# Mutating a minibinder against a Roseivirga antioxidant protein

How does a small protein grip a surface that mixes oily side chains, charges and exposed backbone? Nonpolar groups favor burial, but polar groups give up water when covered and need new partners in return. That is the problem posed by this site on an alkyl hydroperoxide reductase subunit C/thiol-specific antioxidant domain-containing protein from Roseivirga echinicomitans.

The target sequence: MFFEQKTNSSILNVKDSLESVDHKIRFDSLLRAHNELAILRINDSNCGLCIEVELEEILSFKTKLGTNQIAVFATFKSERNLKLMTNGLSGSGIPIFTIDYGELKLPVDEVNAPYYFTINSNHIVNHTFVPIRGIKPLNESYFNAISHVFSSQSK

The starting 68-residue minibinder: MEWEPVKVTEEEFDERVAKLAKTDPEAAEIAKEQKEIAEKFGGNVEYYLVFDKKTGKYEGAFIIINNN

Predicted structure:
């Protein structure tokens, strides 16, 4: 049986010129190179400890998977606070993209917690997961369950 | 990877979470919160139980919300 949900799917509206905060990569180039990305979504109203846990988790998974298909979408009023929060990702190769408030609105934003989703080259959002309390077995299992996103050629 | 996700039915997920609430109420609460999120936002929902690959020990449960 097929159900269409009003609130669960979106073509994500991303600015043509979206560039990582370190100015090293454009989002459209990254998405074109990989066809699909796993995104950690954070904003400055989320619990700071929850953000720190998830940033540590994606760093671990990037290293373990050897992938360049993980990125962060962040909405922070203060660029300085964003840089401080994400300092542990410096030099990791994980790009951080700033999204203005209101430019990314998913129903899951109501839970006010960090969450994951995938986005493909048609800007379709899928595989949404809210890692409440960031438990490592759950986070690793999520990445395992969506491993087809990362396994296009070189496993 | 050290843990294996096993896709299950909603009924199997609910049964396991109810059993879990007796021995690990925090883990059961996490699973219930994920299900509340899925019910609120709909879509194609996949339910997973998580097991340690080496021991077979149950480690938790989670949900993925998919666009169709």
């Amino acid at each position: 049986m097929f159900f269409e949900q009003k609130t669960n799917s979106s073509i994500l509206n991303v600015k043509d010129s979206l560039e990582s905060v370190d100015h090293k990569i454009r989002f459209d180039s990254l998405l074109r190179a990989h066809n699909e990305l796993a995104i950690l979504r954070i904003n400055d109203s989320n619990c700071g400890l929850c953000i720190e846990v998830e940033l540590e988790e994606i760093l671990s998974f990037k290293t373990k998977l050897g992938t360049n298909q993980i990125a962060v979408f962040a909405t922070f009023k203060s660029e300085r606070n964003l840089k401080l929060m994400t300092n542990g990702l410096s030099g990791s190769g994980i790009p951080i993209f700033t999204i203005d408030y209101g430019e990314l609105k998913l129903p899951v934003d109501e839970v006010n917690a960090p969450y994951y989703f995938t986005i493909n080259s048609n800007h379709i959002v899928n595989h949404t997961f809210v890692p409440i309390r960031g438990i490592k077995p759950l986070n690793e299992s999520y990445f395992n369950a969506i491993s087809h996103v990362f396994s296009s050629q070189s496993k | 990877m050290e843990w294996e996700p096993v896709k299950v039915t909603e009924e199997e997920f609910d049964e396991r979470v109810a059993k879990l609430a007796k021995t690990d109420p925090e883990a059961a609460e996490i699973a219930k919160e994920q299900k509340e999120i899925a019910e609120k936002f709909g879509g194609n929902v996949e339910y997973y139980l998580v097991f340690d690959k080496k021991t077979g020990k149950y480690e938790g449960a989670f949900i993925i919300i998919n666009n169709n």

All structures and changes in binding here are computed, and none is measured. Each trial mutates the binder and compares it with the baseline, the best design so far.

## Trp3Arg/Glu29Asp/Ile64Arg/Ile65Met

What do two new arginines, an aspartate and a methionine do? Predicted affinity falls sharply, and no reliable complex emerges. In the baseline, binder Trp3 lies against target Lys136, Pro137 and Glu140, and binder Ile64 against target His127 and Tyr142. Arginine plausibly suits neither spot, although the milder mutations at 29 and 65 could contribute.

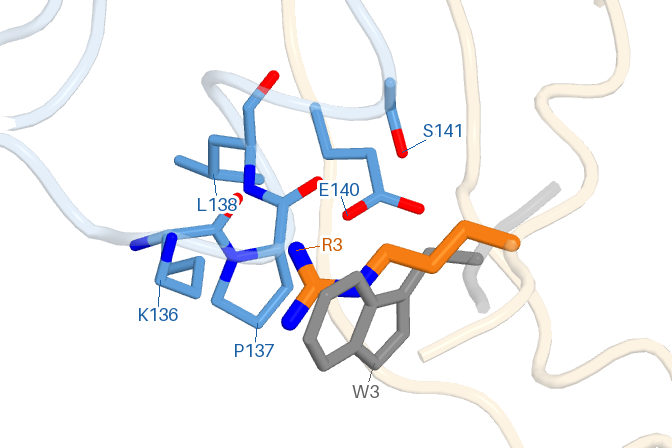
Trp3Arg laid onto the baseline pose near target Lys136, Pro137 and Glu140, with the old side chain gray, the new one orange and target residues blue. Here and below, any dashes link polar atoms that lie close in one sampled model; the text counts only contacts that most of the models share.

## Lys40Glu/Phe62Glu

How does a pair of glutamates fare? It underperforms badly in silico, leaving the binding mode uncertain. Binder Lys40 forms a salt bridge with target Glu110, so reversing its charge invites repulsion. Binder Phe62 sits among target Phe129, Ser141 and Tyr142, where burying a carboxylate is probably costly.

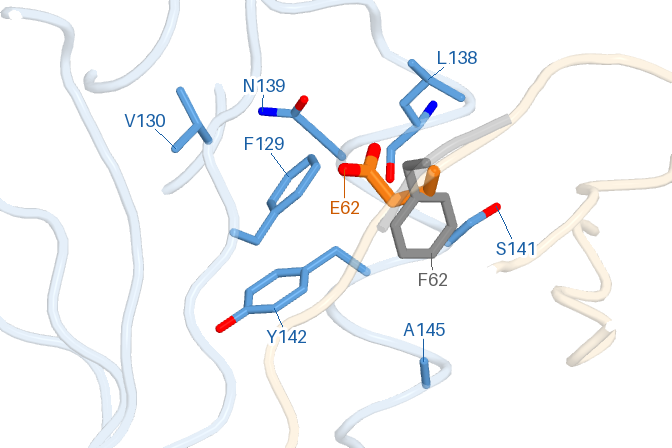
Phe62Glu laid onto the baseline pose beside target Phe129, Ser141 and Tyr142.

## Glu33Asp/Ile64Val

What happens when two side chains each shrink by one carbon? This variant is expected to be a much weaker binder, with no dependable pose. Aspartate may fall short of the salt bridge between binder Glu33 and target Arg133, while valine offers less surface to target His127 and Tyr142.

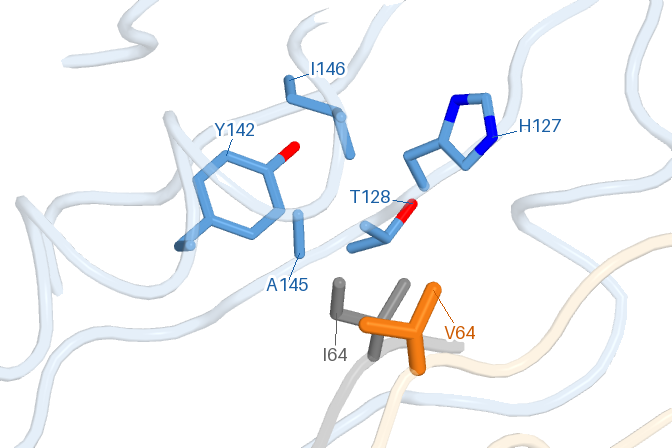
Ile64Val with target His127 and Tyr142.

## Gln34Ala/Asn67Lys

What comes of exchanging two amides for alanine and lysine? Predicted affinity drops steeply, and the binder's placement is unclear. Binder Gln34, on the second helix, hydrogen-bonds to the backbone of target Val130, which alanine's methyl cannot do. Binder Asn67 bonds to target Asn126 through its own backbone, so lysine's effect is harder to read.

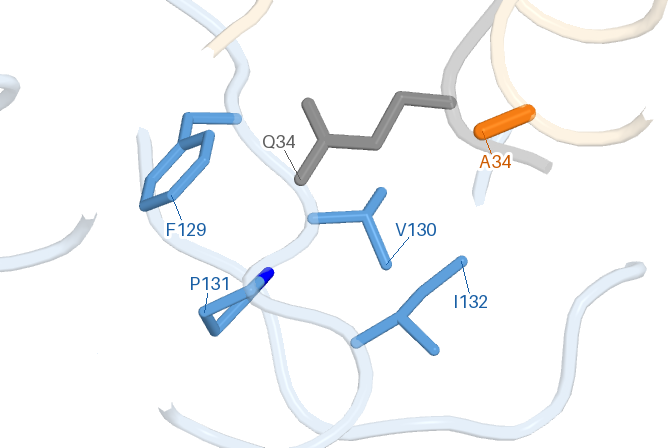
Gln34Ala laid onto the baseline pose near target Val130 and Ile132.

## Phe41Tyr/Ile65Met

What follows from an added hydroxyl and a more flexible side chain? Predicted affinity rises, and both mutations enter the baseline. Like phenylalanine, binder Tyr41 covers target Pro107, Glu110 and Val111, but it also hydrogen-bonds to Glu110. On the third strand, binder Met65 keeps the backbone bond to target Thr128, rests against that residue and adds a backbone bond to target His127.

Elsewhere, binder Lys40 loses its salt bridge, binder Glu26 gains one with target Arg133, and binder Ile30 reaches target Ile132. Either mutation, or both, could account for the gain.

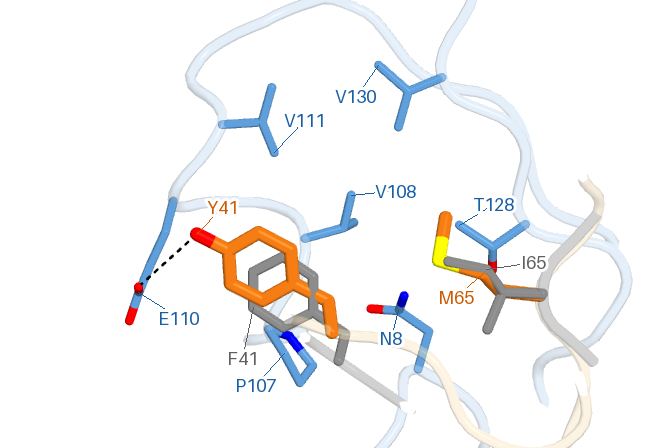
Phe41Tyr/Ile65Met with target Pro107, Glu110, Val111 and Thr128.

## Glu2Asn/Gln34Ile/Phe62Met/Met65Asn

How does this reshuffling of polar and nonpolar groups compare? It falls far behind in silico and yields no trustworthy complex. Isoleucine at binder position 34 cannot supply glutamine's hydrogen bond to target Val130, and methionine at 62 lacks a flat face for target Phe129 and Tyr142. The new asparagines further blur the cause.

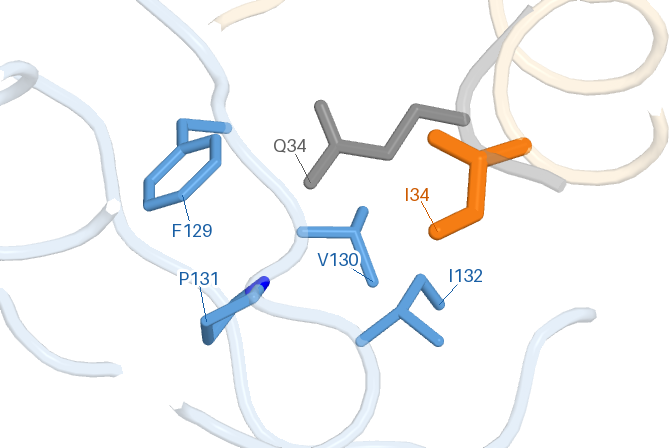
Gln34Ile laid onto the baseline pose near target Phe129, Val130 and Ile132.

## Trp3Thr/Leu20Met/Met65Phe/Asn66Phe

What is the effect of removing one aromatic residue and adding two? The model expects a far weaker binder. Binder Thr3 retains target Pro137 and hydrogen-bonds to target Ser141, but loses tryptophan's contacts with target Lys136, Glu140 and Asn144. Binder Phe66 gives up asparagine's bond to the backbone of target His127. Binder Phe65 preserves methionine's contacts and position 20 stays off the interface, suggesting that 3 and 66 matter more here.

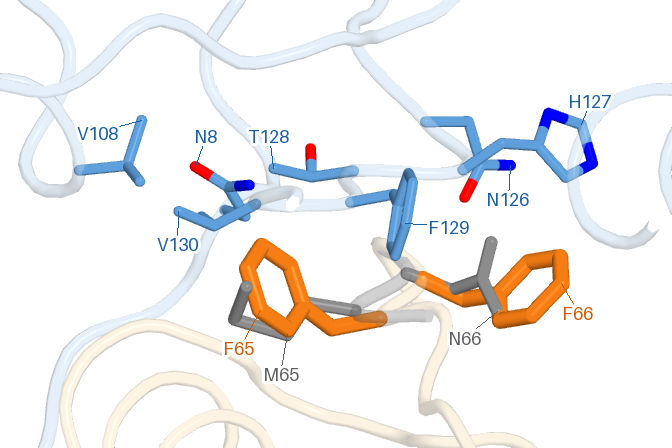
Met65Phe/Asn66Phe beside target Asn126, His127 and Thr128.

## Glu4Asn/Gln34Arg/Tyr48Phe/Phe62Gly

Where does a set including arginine and glycine land? Far below the baseline in predicted affinity, without a credible pose. Glycine strips away binder Phe62's ring and may loosen its strand. Arginine at 34 can donate hydrogen bonds, but perhaps not with the geometry target Val130 requires. Binder Glu4, at the interface rim, and Tyr48, against target Ala145, change less drastically.

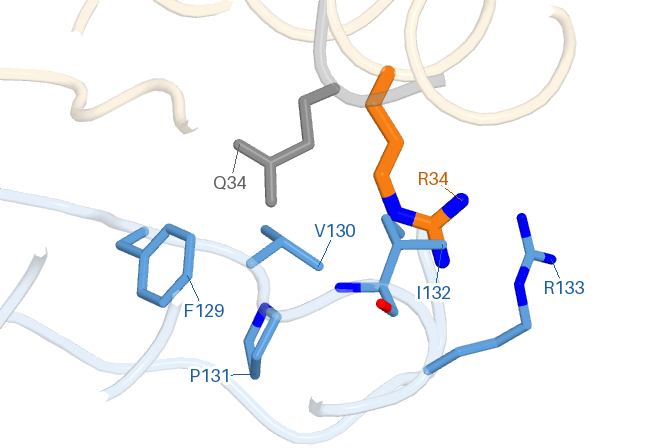
Gln34Arg laid onto the baseline pose near target Val130 and Arg133.

## Glu33Leu/Ile37Glu/Tyr41Asn/Ile64Ala

What about three helix mutations and one on a strand? The variant heavily underperforms in silico, and its pose is unresolved. Glutamate at binder position 37 puts charge where isoleucine meets target Val111, Val130 and Ile132, a likely mismatch. The other mutations remove the charge paired with target Arg133, the ring over target Pro107 and much of the bulk against target Tyr142.

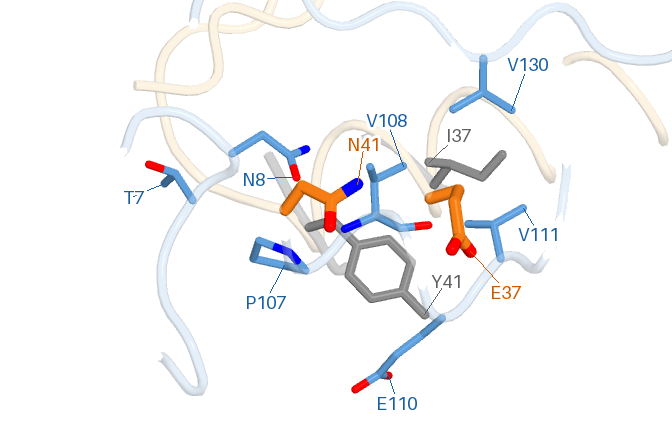
Tyr41Asn/Ile37Glu laid onto the baseline pose near target Pro107, Val111 and Val130.

## Met1Gln/Ile37Val/Gly60Val/Phe62Leu

How do these changes in size and polarity play out? Computed affinity plunges, with no convincing placement. Binder positions 37 and 62 stay oily but shrink, and glutamine brings polarity to where binder Met1 touches target Leu65. Binder Gly60 only grazes target Leu138, yet valine there could crowd the local fold.

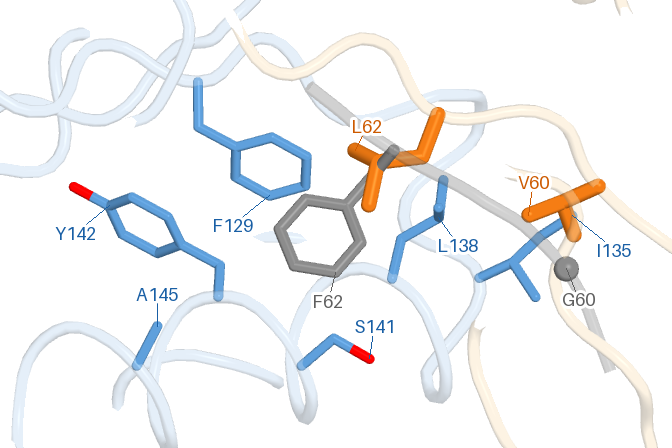
Phe62Leu/Gly60Val with target Phe129, Leu138 and Tyr142.

## Trp3Thr/Asn66Phe

What does this pair do without its earlier companions? Predicted affinity again falls a long way, so those companions are not needed for a large loss. Binder Thr3 gives up target Lys136 and Glu140, and neighboring binder Met1 and Glu2 also lose their hold on Glu140. Binder Phe66 touches target His127 without hydrogen-bonding to it. The two effects remain entangled.

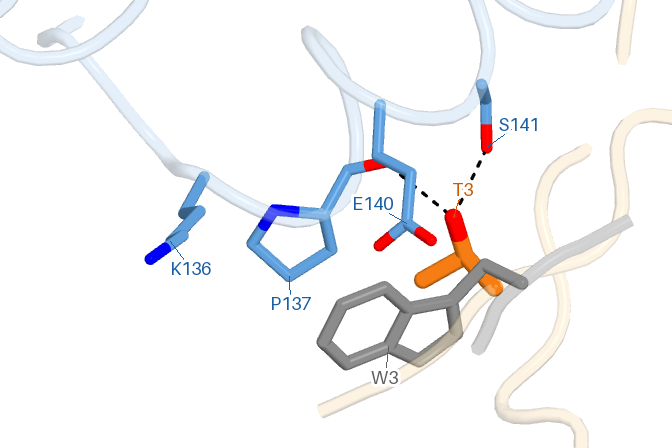
Trp3Thr beside target Lys136, Pro137, Glu140 and Ser141.

## Gly60Ile/Asn66Ser

What if one strand position grows while another shrinks? Much weaker binding is predicted, and the complex is poorly defined. Serine may be too short to reproduce binder Asn66's bond to target His127. Isoleucine, like valine earlier, adds branched bulk at binder position 60, where there may be little room.

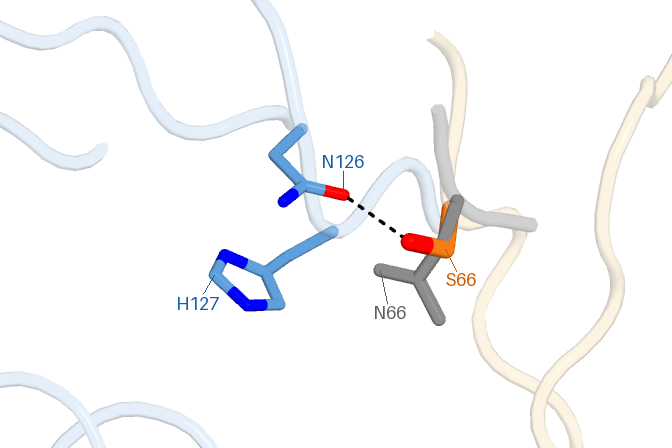
Asn66Ser with target Asn126 and His127.

## Glu26Leu/Ile64Ala

How does adding a leucine while trimming an isoleucine turn out? It strongly underperforms in silico, and the binder docks differently. Binder position 26 trades its salt bridge with target Arg133 for contacts with target His127, Ala145, Ile146 and Val149, while binder Ala64 has no lasting partner. New nonpolar contacts evidently need not make up for the original arrangement.

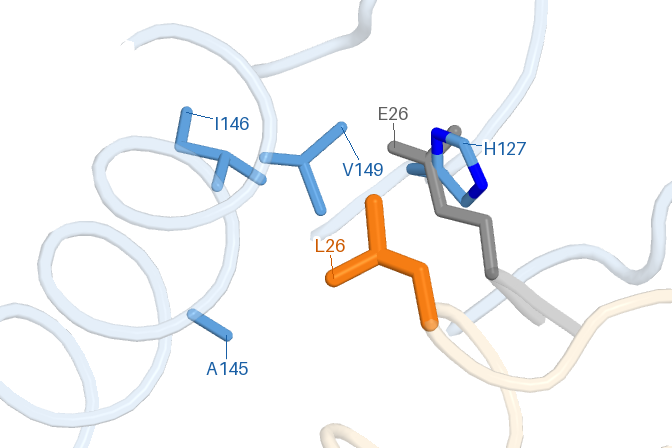
Glu26Leu, with the old binder laid onto the new pose, near target His127, Ala145, Ile146 and Val149.

## Tyr41Val/Val50Thr/Phe62Ala/Met65Leu

What results from this set of compact side chains? A much weaker binder is expected, with no well-supported pose. Binder positions 41 and 62 both lose their rings, and 41 also loses the hydroxyl available to target Glu110. Threonine at 50 brings polarity beside target Pro137 and Leu138. Leucine at 65 could still bond through its backbone, making it a less obvious cause.

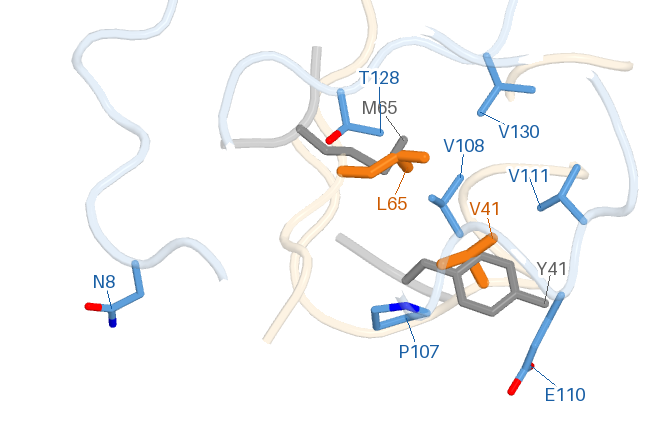
Tyr41Val/Met65Leu with target Pro107, Glu110, Val111 and Thr128.

## Glu4Asp/Phe62Leu

How do a shorter acid and an aliphatic replacement compare? Predicted affinity falls, though less steeply than in the other losses. Binder Leu62 still meets target Phe129, Ser141 and Tyr142 but misses Leu138, and position 4 loses its marginal contact. Binder Gln34 and Trp3 lose hydrogen bonds to target Val130 and Glu140, respectively, while binder Tyr41 gains a backbone bond to target Asn8. Leucine seems only a partial substitute for the ring, though Glu4Asp may share responsibility.

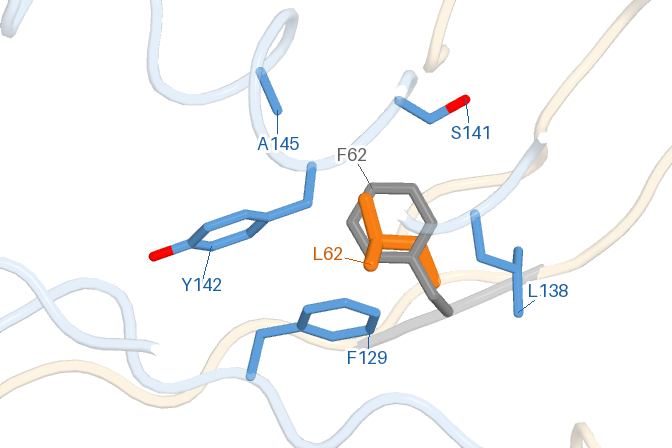
Phe62Leu among target Phe129, Leu138, Ser141 and Tyr142.

## Met1Phe/Phe51Tyr/Ala61Gly/Ile63Ala

What do an N-terminal ring and three strand mutations bring? The variant outperforms the baseline in silico, and all four are carried forward. Binder Phe1 keeps methionine's contacts with target Leu65, Glu140 and Asn144 and adds target Lys64, perhaps because the ring offers a broader surface. Binder position 51 stays clear of the target, and 61 and 63 still only brush it. The new contact is a plausible explanation, but effects on the binder's fold could also count.

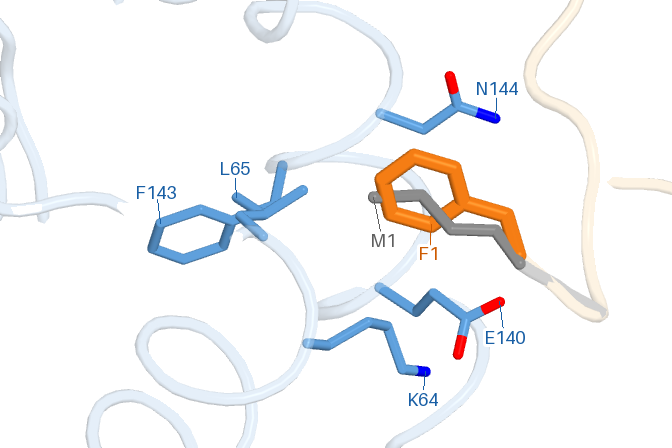
Met1Phe beside target Lys64, Leu65, Glu140 and Asn144.

## Trp3Ser/Gly42Pro/Met65Phe/Asn66Phe

What happens with serine, proline and two phenylalanines? Predicted affinity declines sharply, and the pose becomes unreliable. As before, binder position 3 loses its ring against target Pro137, and 66 loses the amide that bonds to target His127. Proline may also strain the binder loop at 42, near target Lys6.

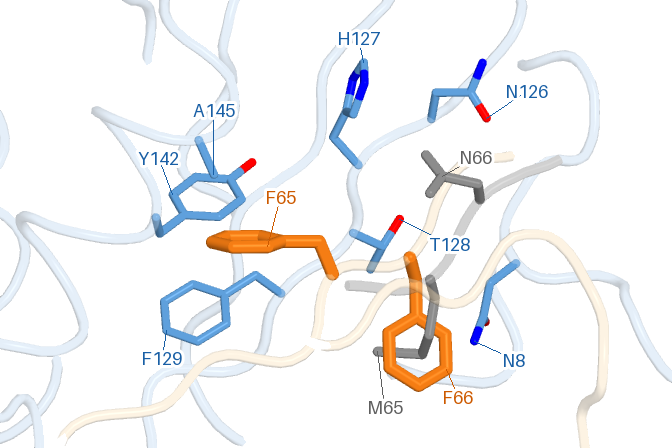
Met65Phe/Asn66Phe laid onto the baseline pose near target Asn126, His127 and Thr128.

## The resulting design

The best design overall combines Phe41Tyr/Ile65Met with Met1Phe/Phe51Tyr/Ala61Gly/Ile63Ala. It is expected to be a stronger binder than the start, and its interface is modelled with confidence.

Its sequence: FEWEPVKVTEEEFDERVAKLAKTDPEAAEIAKEQKEIAEKYGGNVEYYLVYDKKTGKYEGGFAIMNNN

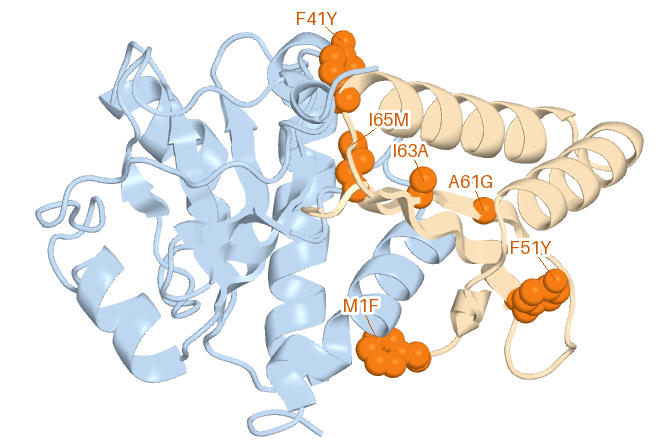
The final complex, with the target pale blue, the binder pale orange and side chains that differ from the start as orange spheres.

## What this target wants

Because every trial combines mutations, preferences at single positions remain inferences. The predictions favor aromatic binder residues at several anchors: Phe1 by target Lys64 and Leu65, Trp3 over target Pro137, Tyr41 by target Pro107 and Glu110, and Phe62 against target Phe129 and Tyr142. Nonpolar binder Ile30, Ile37, Val50 and Ile64 fill in around them.

They also favor precisely placed polar groups: binder Gln34 and Asn66 reaching the target backbone at Val130 and His127, and acidic residues at 26 and 33 near target Arg133. The binder's third strand should pair with target Asn126 through Thr128, with methionine a supported choice at 65.

The predictions argue against shrinking the anchors, placing charge on nonpolar patches, replacing those two amides or adding branched bulk at binder Gly60. Both predicted gains keep the main contacts and extend them at the edges.